# Mutations at the interface of a minibinder and an Acinetobacter DUF6985 protein

The target was a DUF6985 domain-containing protein from an unclassified Acinetobacter, modelled with this sequence: METVKNLKMSDYSLEGEVWFPLTNEYIGLHIDDFREINHQHLNLIESLNFNEDLKSKIESAFFLACESFKHAVGLIEPLLESKSDIWKYINFYGMKIDETSIAQEDTYLVLEASGKWKDGHSYELVIKNGNELCYLGSFLYYPANSYGDISTNDGNYALKSA

The starting design was an 86-residue minibinder: MLKKVKGLMPHVKRYFKALDNPSEKTKQDEEEVLDVLDKAADEYAKGDEKADKDKIIKDAEEAMEKLKDNPQAQIFLAVLIRLAKE

The predicted pose of the binder on its target:
């Protein structure tokens, strides 16, 4: 299985596809700030470890995000019989790396997903060191290492689920 | 700034590409968001100090009103406004 394929330079970023082990499919890959993929990028991607603890935290955070959105806009759907039903409504479609992902000892990988409520709602997830969910919330477009201080009151559902 | 605004466009495109069976209105919403981003990029192409940031914000706010029934479009345009205020 090829980790990364079809990389092409596009304006200021590399765009391609990356194998996503959680769903066993290729998703979009976006690498900012670099003209070519390097060993640190591959190590970062391969460090991603969807163990039961990480999956449980992602599940809980998405469940809260969905319920919060439904309440805020007055939606009833999707009807969730259990927290685990949330996975039926999640579509991971992207992975982003920038220079801050690998600039320090700690690493940060950004995942992009849509929740299938209303017409679709975009979320960013930030995975620290391949195994820690430090952010799940609305699309903010920050540098990868800049999500750690986003509080529960600022829409970080990763903190609500911890 | 030009890099950041240009870099936002692929994120918008990936989001809309990932939607199941988008309506014609949803496709028009994507075009509207990308058009506002293109115009912002044109402004920043003059140089950060020469870019008309008030025009960028005004165009984005007008698009937000036009697209008020699309919460994700609101989020993309709000990010552009945040960038323009930096």
């Amino acid at each position: 299985m090829e980790t990364v394929k079809n990389l092409k330079m596009s304006d200021y970023s590399l765009e391609g596809e990356v194998w996503f082990p959680l769903t066993n499919e290729y998703i979009g890959l976006h690498i900012d700030d670099f003209r070519e993929i390097n060993h640190q990028h591959l190590n970062l991607i391969e460090s991603l470890n969807f163990n039961e603890d990480l999956k449980s935290k992602i599940e809980s955070a998405f469940f809260l995000a969905c319920e919060s959105f439904k309440h805020a806009v007055g939606l009833i759907e999707p009807l969730l019989e259990s927290k685990s039903d949330i996975w039926k409504y999640i579509n991971f479609y992207g992975m982003k790396i920038d220079e801050t992902s690998i600039a320090q000892e700690d690493t940060y990988l950004v995942l992009e997903a849509s929740g299938k409520w209303k017409d679709g709602h975009s979320y960013e997830l930030v995975i620290k060191n391949g195994n820690e969910l430090c952010y799940l919330g609305s699309f903010l477009y920050y540098p990868a290492n800049s999500y750690g201080d986003i509080s529960t009151n600022d829409g970080n559902y990763a903190l609500k689920s911890a | 700034m030009l890099k950041k605004v240009k870099g936002l466009m692929p994120h918008v495109k990936r989001y809309f590409k990932a939607l199941d069976n988008p309506s014609e209105k949803t496709k028009q919403d994507e075009e509207e968001v990308l058009d506002v981003l293109d115009k912002a990029a044109d402004e920043y192409a003059k140089g950060d100090e020469k870019a008309d940031k008030d025009k960028i914000i005004k165009d984005a706010e007008e698009a937000m009103e036009k697209l008020k029934d699309n919460p994700q479009a609101q989020i993309f345009l709000a990010v552009l406004i945040r960038l323009a205020k930096e």

The site spanned target strands carrying H30, Y93, E112 and S122, bordered by loops carrying Y12, D119, F139 and Y141. The binder met this mixture of aromatic and polar residues mainly through helices 1 and 4. All structures and outcomes described here were computed, with effects judged at the predicted interface, and none was measured. Each mutant was made from and compared with the baseline, the best design up to that point.

## 1. P to A at position 10

Binder P10, in helix 1, rested against target E15 and H30. Its mutation to A was predicted to improve binding, and the mutant became the baseline. A10 only grazed target H30, while binder H11 shifted from target K96 and Y141 to E112 and Y93, hydrogen-bonding to the latter. Because proline disrupts helical hydrogen bonding, its removal probably let the helix seat its neighbours better.

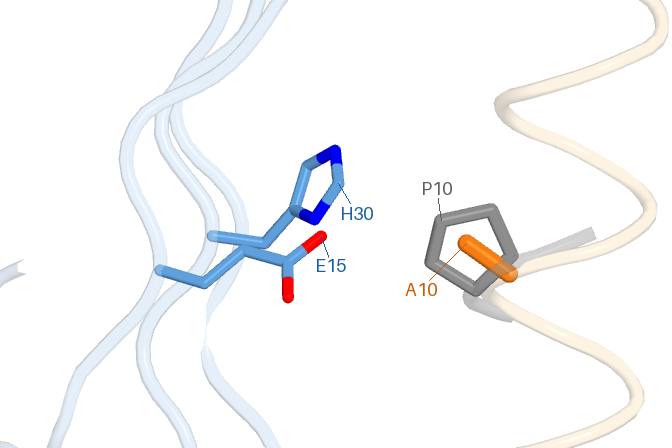
P to A at position 10, with the old side chain in gray, the new in orange, and target E15 and H30 in blue. Dashes in these pictures mark polar contacts in a single prediction; some don't hold up in repeat predictions, and the text doesn't count them.

## 2. K to A at position 6 and A to S at position 18

Binder K6 lightly brushed target D11 and Y12, while A18 touched target Y93 and made a backbone hydrogen bond to N91. The double mutant matched the baseline in silico and was not kept. A6 settled against target Y12 and S18 preserved the alanine's contacts, suggesting that the added hydroxyl found no useful partner.

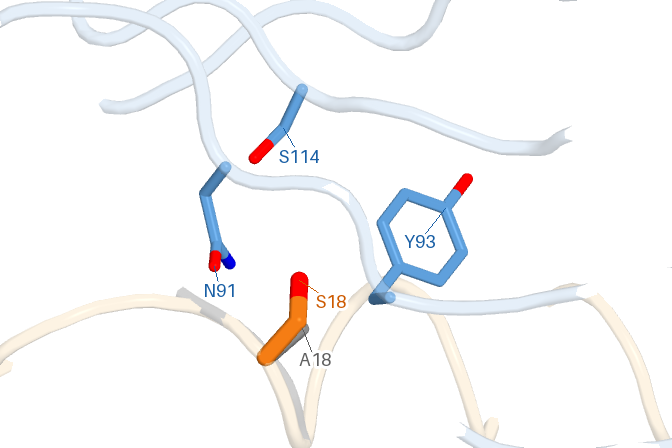
A to S at position 18, with target N91, Y93 and S114.

## 3. G to L at position 7 and Y to W at position 15

In helix 1, G7 scarcely reached target Y141. Binder Y15 lay against target Y93, S114, H121 and S122 and hydrogen-bonded to the backbone of G120 and H121. The mutant outperformed the baseline in silico, and both mutations were carried forward.

L7 reached target Y12 and D32. W15 retained target Y93 and S122 without the hydrogen bonds, and binder L19 met target G120. Leucine plausibly filled empty space and steadied the helix, while tryptophan offered a broader aromatic face, but their contributions could not be separated.

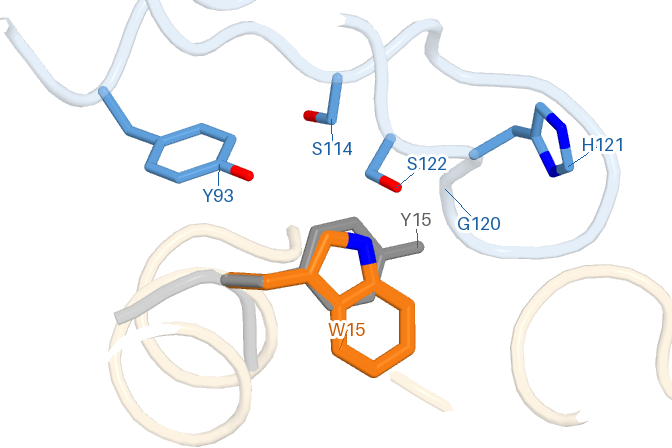
Y to W at position 15, with target Y93, S114, G120, H121 and S122.

## 4. L to F at position 19

Binder L19, in the loop after helix 1, touched target G120. With F there, the design was less likely to bind, by the model, and the mutation was dropped. The ring contacted target D119 and G120, but binder S23 lost its hydrogen bonds to D119. The extra bulk may have displaced a more valuable polar interaction.

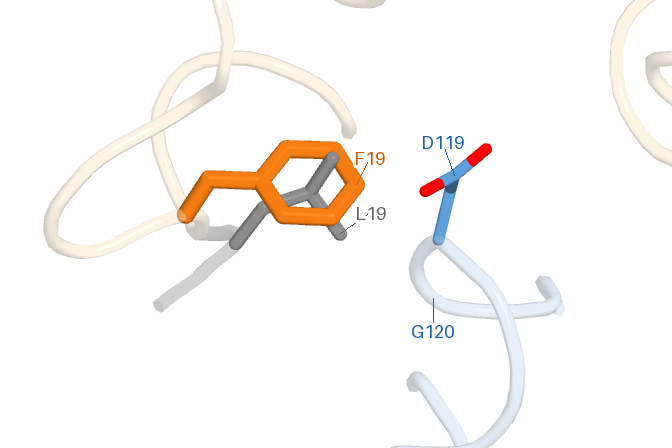
L to F at position 19, with target D119 and G120.

## 5. L to K at position 7 and Q to A at position 72

Binder L7 lay against target Y12 and D32, and Q72, in helix 4, hydrogen-bonded to target H121 and S122. Together the mutations were predicted to impair binding, so the baseline stood. K7 kept the leucine's partners and added a salt bridge to target D33, whereas A72 made only faint contact. Losing the glutamine's hydrogen bonds may have outweighed the new ion pair, although either mutation could have been responsible.

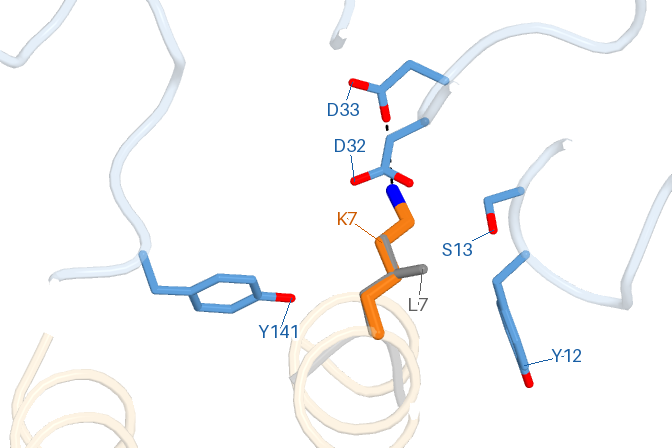
L to K at position 7, with target Y12, D32 and D33.

## 6. K to M at position 3

Near the start of helix 1, K3 leaned on target Y12. Mutation to M left predicted binding essentially unchanged and was not adopted. M3 touched target Y12 and D33, suggesting that a long, flexible side chain served here with or without a charge.

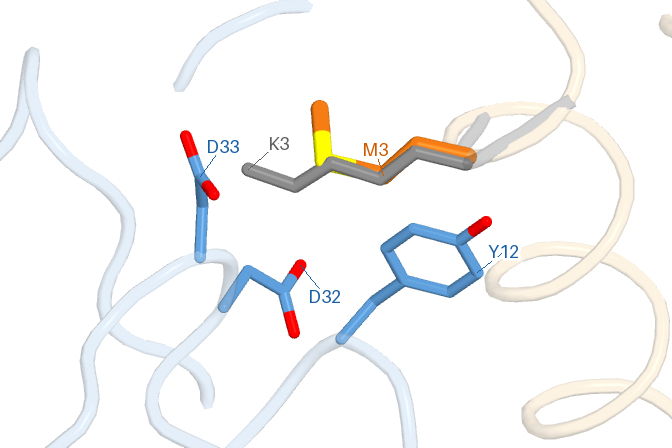
K to M at position 3, with target Y12, D32 and D33.

## 7. H to E at position 11

Binder H11 hydrogen-bonded to target Y93 and also contacted E112 and F139. By the model, the E mutant was about as likely to bind as the baseline, which stayed in place. E11 formed a salt bridge with target K96 and touched F139 and Y141, but gave up Y93 and sat near the like charge of E112. These gains and costs probably cancelled.

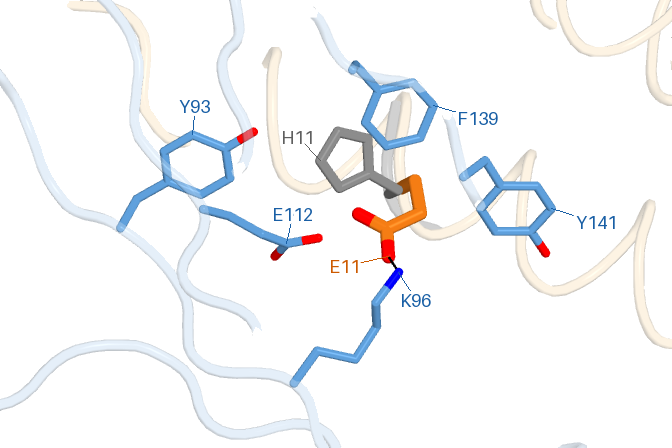
H to E at position 11, with target Y93, K96, E112, F139 and Y141.

## 8. L to K at position 7 and W to H at position 15

Binder L7 contacted target Y12 and D32, and W15 spanned target Y93 and S122. This mutant underperformed in silico and was set aside. K7 again paired with target D33, while H15 kept target S122 but lost Y93. The smaller ring may have covered the strands less well, though the lysine could have shared the blame.

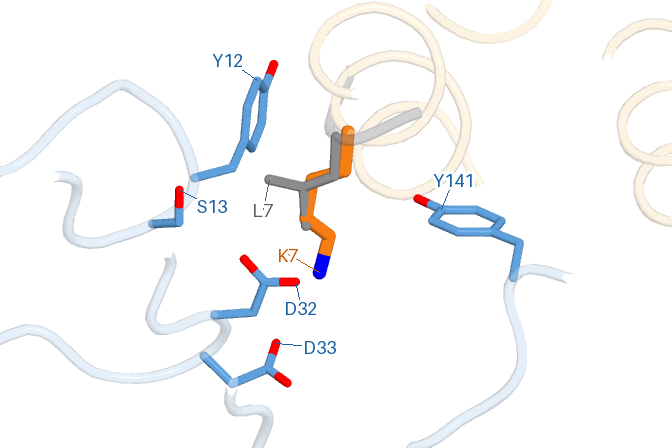
L to K at position 7, with target Y12, D32 and D33.

## 9. A to G at position 18 and L to R at position 19

Where helix 1 ended, A18 engaged target N91 and Y93, and L19 touched target G120. The mutations were predicted to impair binding severely and were discarded. G18 had no lasting contact. R19 hydrogen-bonded to the backbone of target D119, but binder S23 and T26 each lost an interaction with that residue. Glycine may have loosened the helix end, and arginine may have disturbed the adjoining loop.

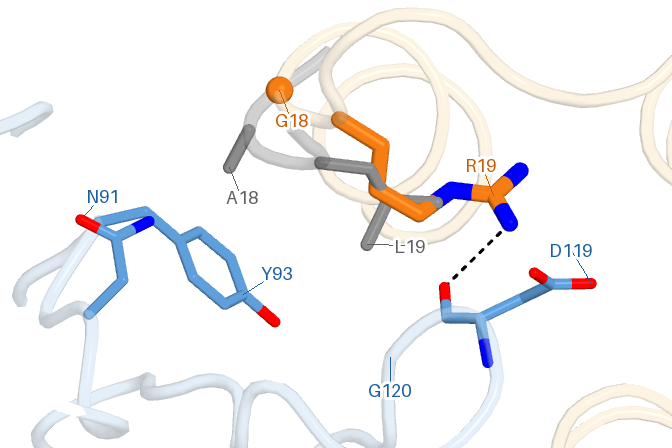
A to G at position 18 and L to R at position 19, with target N91, Y93, D119 and G120.

## 10. L to M at position 7 and I to V at position 75

Binder L7 sat against target Y12 and D32, and I75, in helix 4, against target F139. The mutant performed on a par with the baseline in silico and did not replace it. M7 and V75 kept the same partners, so both positions appeared to tolerate modest changes in hydrophobic shape.

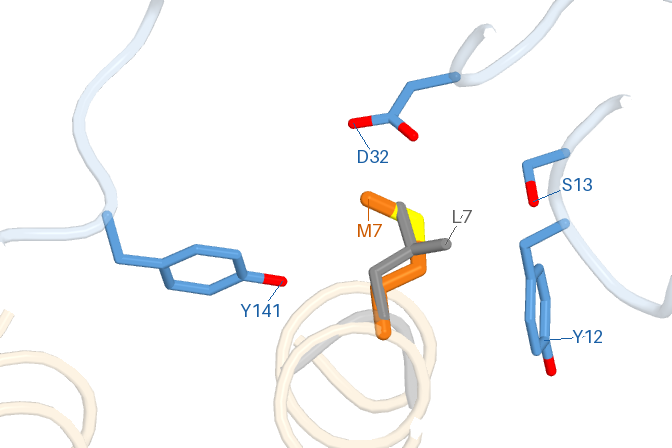
L to M at position 7, with target Y12, S13, D32 and Y141.

## 11. K to I at position 3 and R to Q at position 14

Binder K3 touched target Y12, while R14 lay along target H30 and Y93 and formed a salt bridge with E112. The model made this mutant less likely to bind, and it was not retained. I3 still met target Y12. Q14 hydrogen-bonded to the backbone of target Y93 but lost H30 and E112. Since position 3 had tolerated methionine, the missing salt bridge was the likelier cause, although it was not isolated.

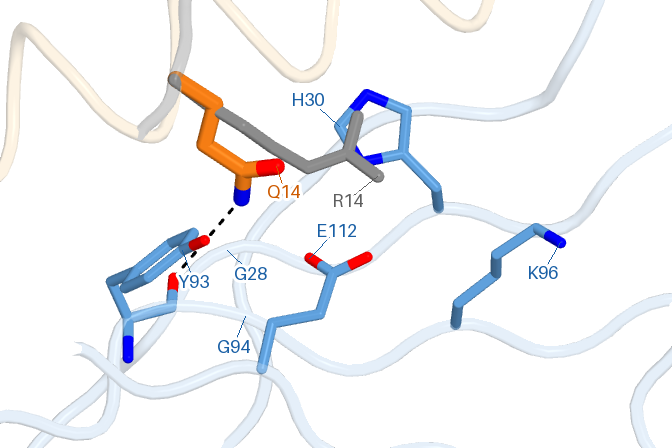
R to Q at position 14, with target H30, Y93 and E112.

## 12. L to V at position 7 and Q to F at position 72

Binder L7 reached target Y12 and D32, and Q72 was hydrogen-bonded to target H121 and S122. The mutant underperformed by a wide margin in silico, leaving the baseline unchanged. V7 touched target Y141 instead, F72 found no stable partner, and binder L8 lost its backbone hydrogen bond to target Y141. Valine is short and less suited to helices, and phenylalanine cannot replace an amide's hydrogen bonds, so both may have contributed.

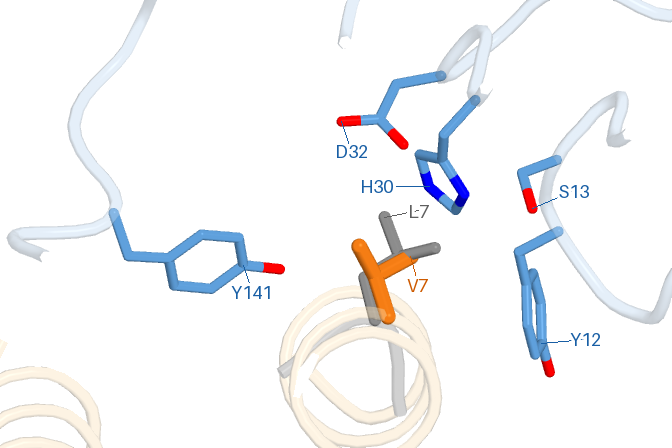
L to V at position 7, with target Y12, D32 and Y141.

## 13. W to H at position 15 and R to Y at position 82

Binder W15 covered target Y93 and S122. In helix 4, R82 hydrogen-bonded to the backbone of target L140 and Y141 and rested on Y142. Predicted binding was impaired, and neither mutation was kept. H15 held the tryptophan's partners this time, but Y82 made no persistent contact. Loss of the arginine's hold on the target loop was a plausible cause, though the smaller ring at position 15 may also have mattered.

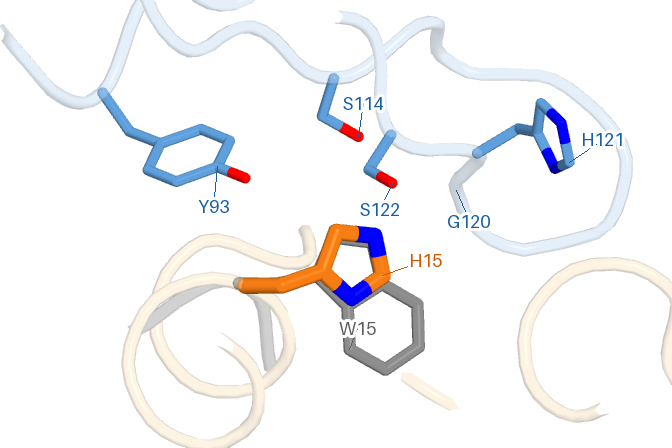
W to H at position 15, with target Y93, S114 and S122.

## 14. H to W at position 11

Binder H11 sat among target Y93, E112 and F139, hydrogen-bonding to Y93. The W mutant underperformed in silico and was dropped. W11 kept target E112 and F139, but both it and binder W15 lost target Y93. Glutamate had incurred those losses without a net penalty, so tryptophan perhaps suffered from its bulk or from lacking a compensating salt bridge.

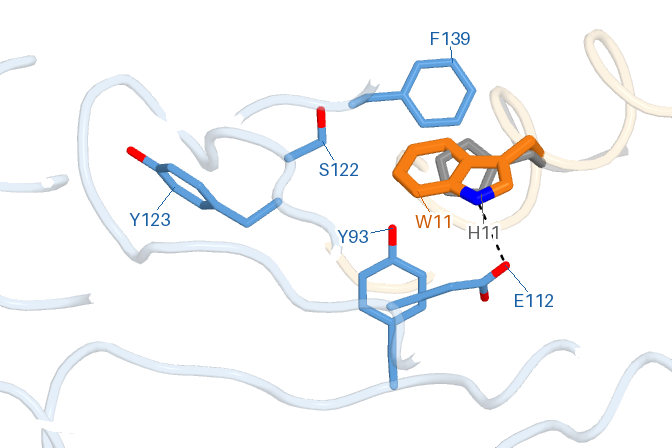
H to W at position 11, with target Y93, E112 and F139.

## 15. L to A at position 7 and L to E at position 83

Binder L7 adjoined target Y12 and D32, and L83, late in helix 4, lay against target Y141. With both replaced, the design was less likely to bind, by the model, and the baseline held. A7 and E83 each merely skimmed target Y141. Reduced hydrophobic contact with the target's tyrosines, at either position or both, probably explained the decline.

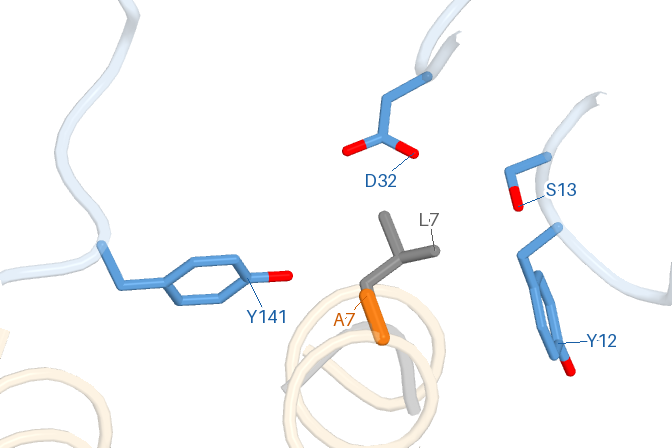
L to A at position 7, with target Y12, D32 and Y141.

## 16. K to R at position 6

Binder K6 rested against target Y12. Mutation to R had little predicted effect on binding and was not carried forward. R6 kept that contact, as might be expected of another long, basic side chain. A new contact between binder V79 and target L140 brought no evident benefit.

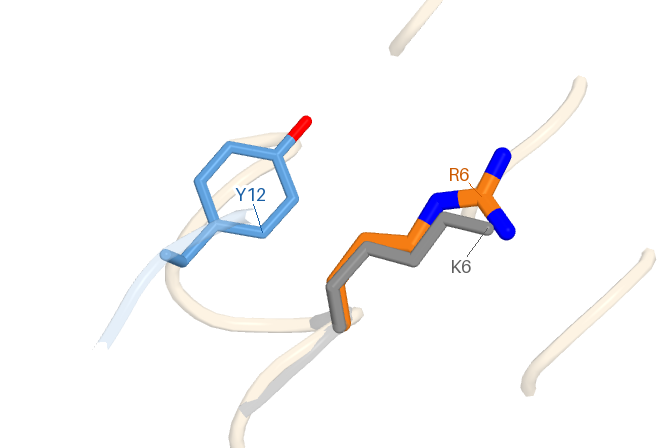
K to R at position 6, with target Y12.

## The final design and the preferences of the site

The best design was mutant 3, which combined P to A at position 10, G to L at position 7 and Y to W at position 15. It far outperformed the starting design in silico, and its interface was predicted with confidence.

Its sequence was: MLKKVKLLMAHVKRWFKALDNPSEKTKQDEEEVLDVLDKAADEYAKGDEKADKDKIIKDAEEAMEKLKDNPQAQIFLAVLIRLAKE

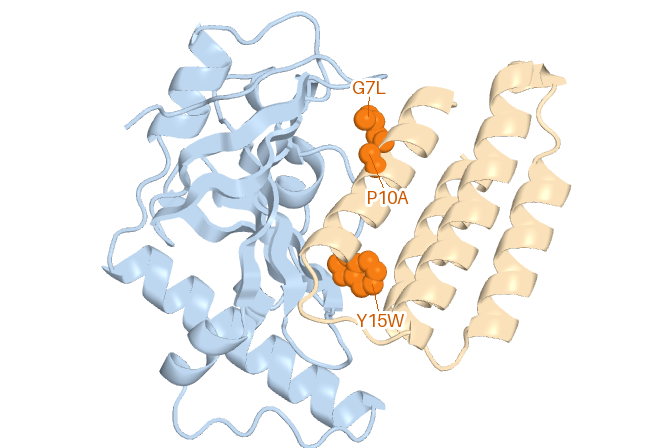
The final complex, with the target in pale blue, the binder in pale orange, and side chains that differ from the start as orange spheres.

On binder helix 1, the predictions favored A over P at position 10, a long hydrophobic residue (L or M) at position 7 against target Y12, and a large aromatic at position 15 over target Y93 and S122. Position 11 accepted H or E, and positions 3 and 6 tolerated substitution. Binder L8, I75, F76, V79 and L83 formed a hydrophobic face against target F139 and Y141, although L8, F76 and V79 were never varied.

The favored designs also kept their polar anchors: binder R14 to target E112, binder Q72 to target H121 and S122, binder R82 to the backbone of target L140 and Y141, and binder S23 and T26 to target D119.

The predictions disfavored W at position 11 and F at position 19. On the less direct evidence of double mutants, they also disfavored short side chains at position 7, H at 15, G at 18 with R at 19, E at 83, and replacement of R14, Q72 or R82. Overall, they favored a regular helix whose side chains covered the target's aromatic residues while leaving those polar anchors intact.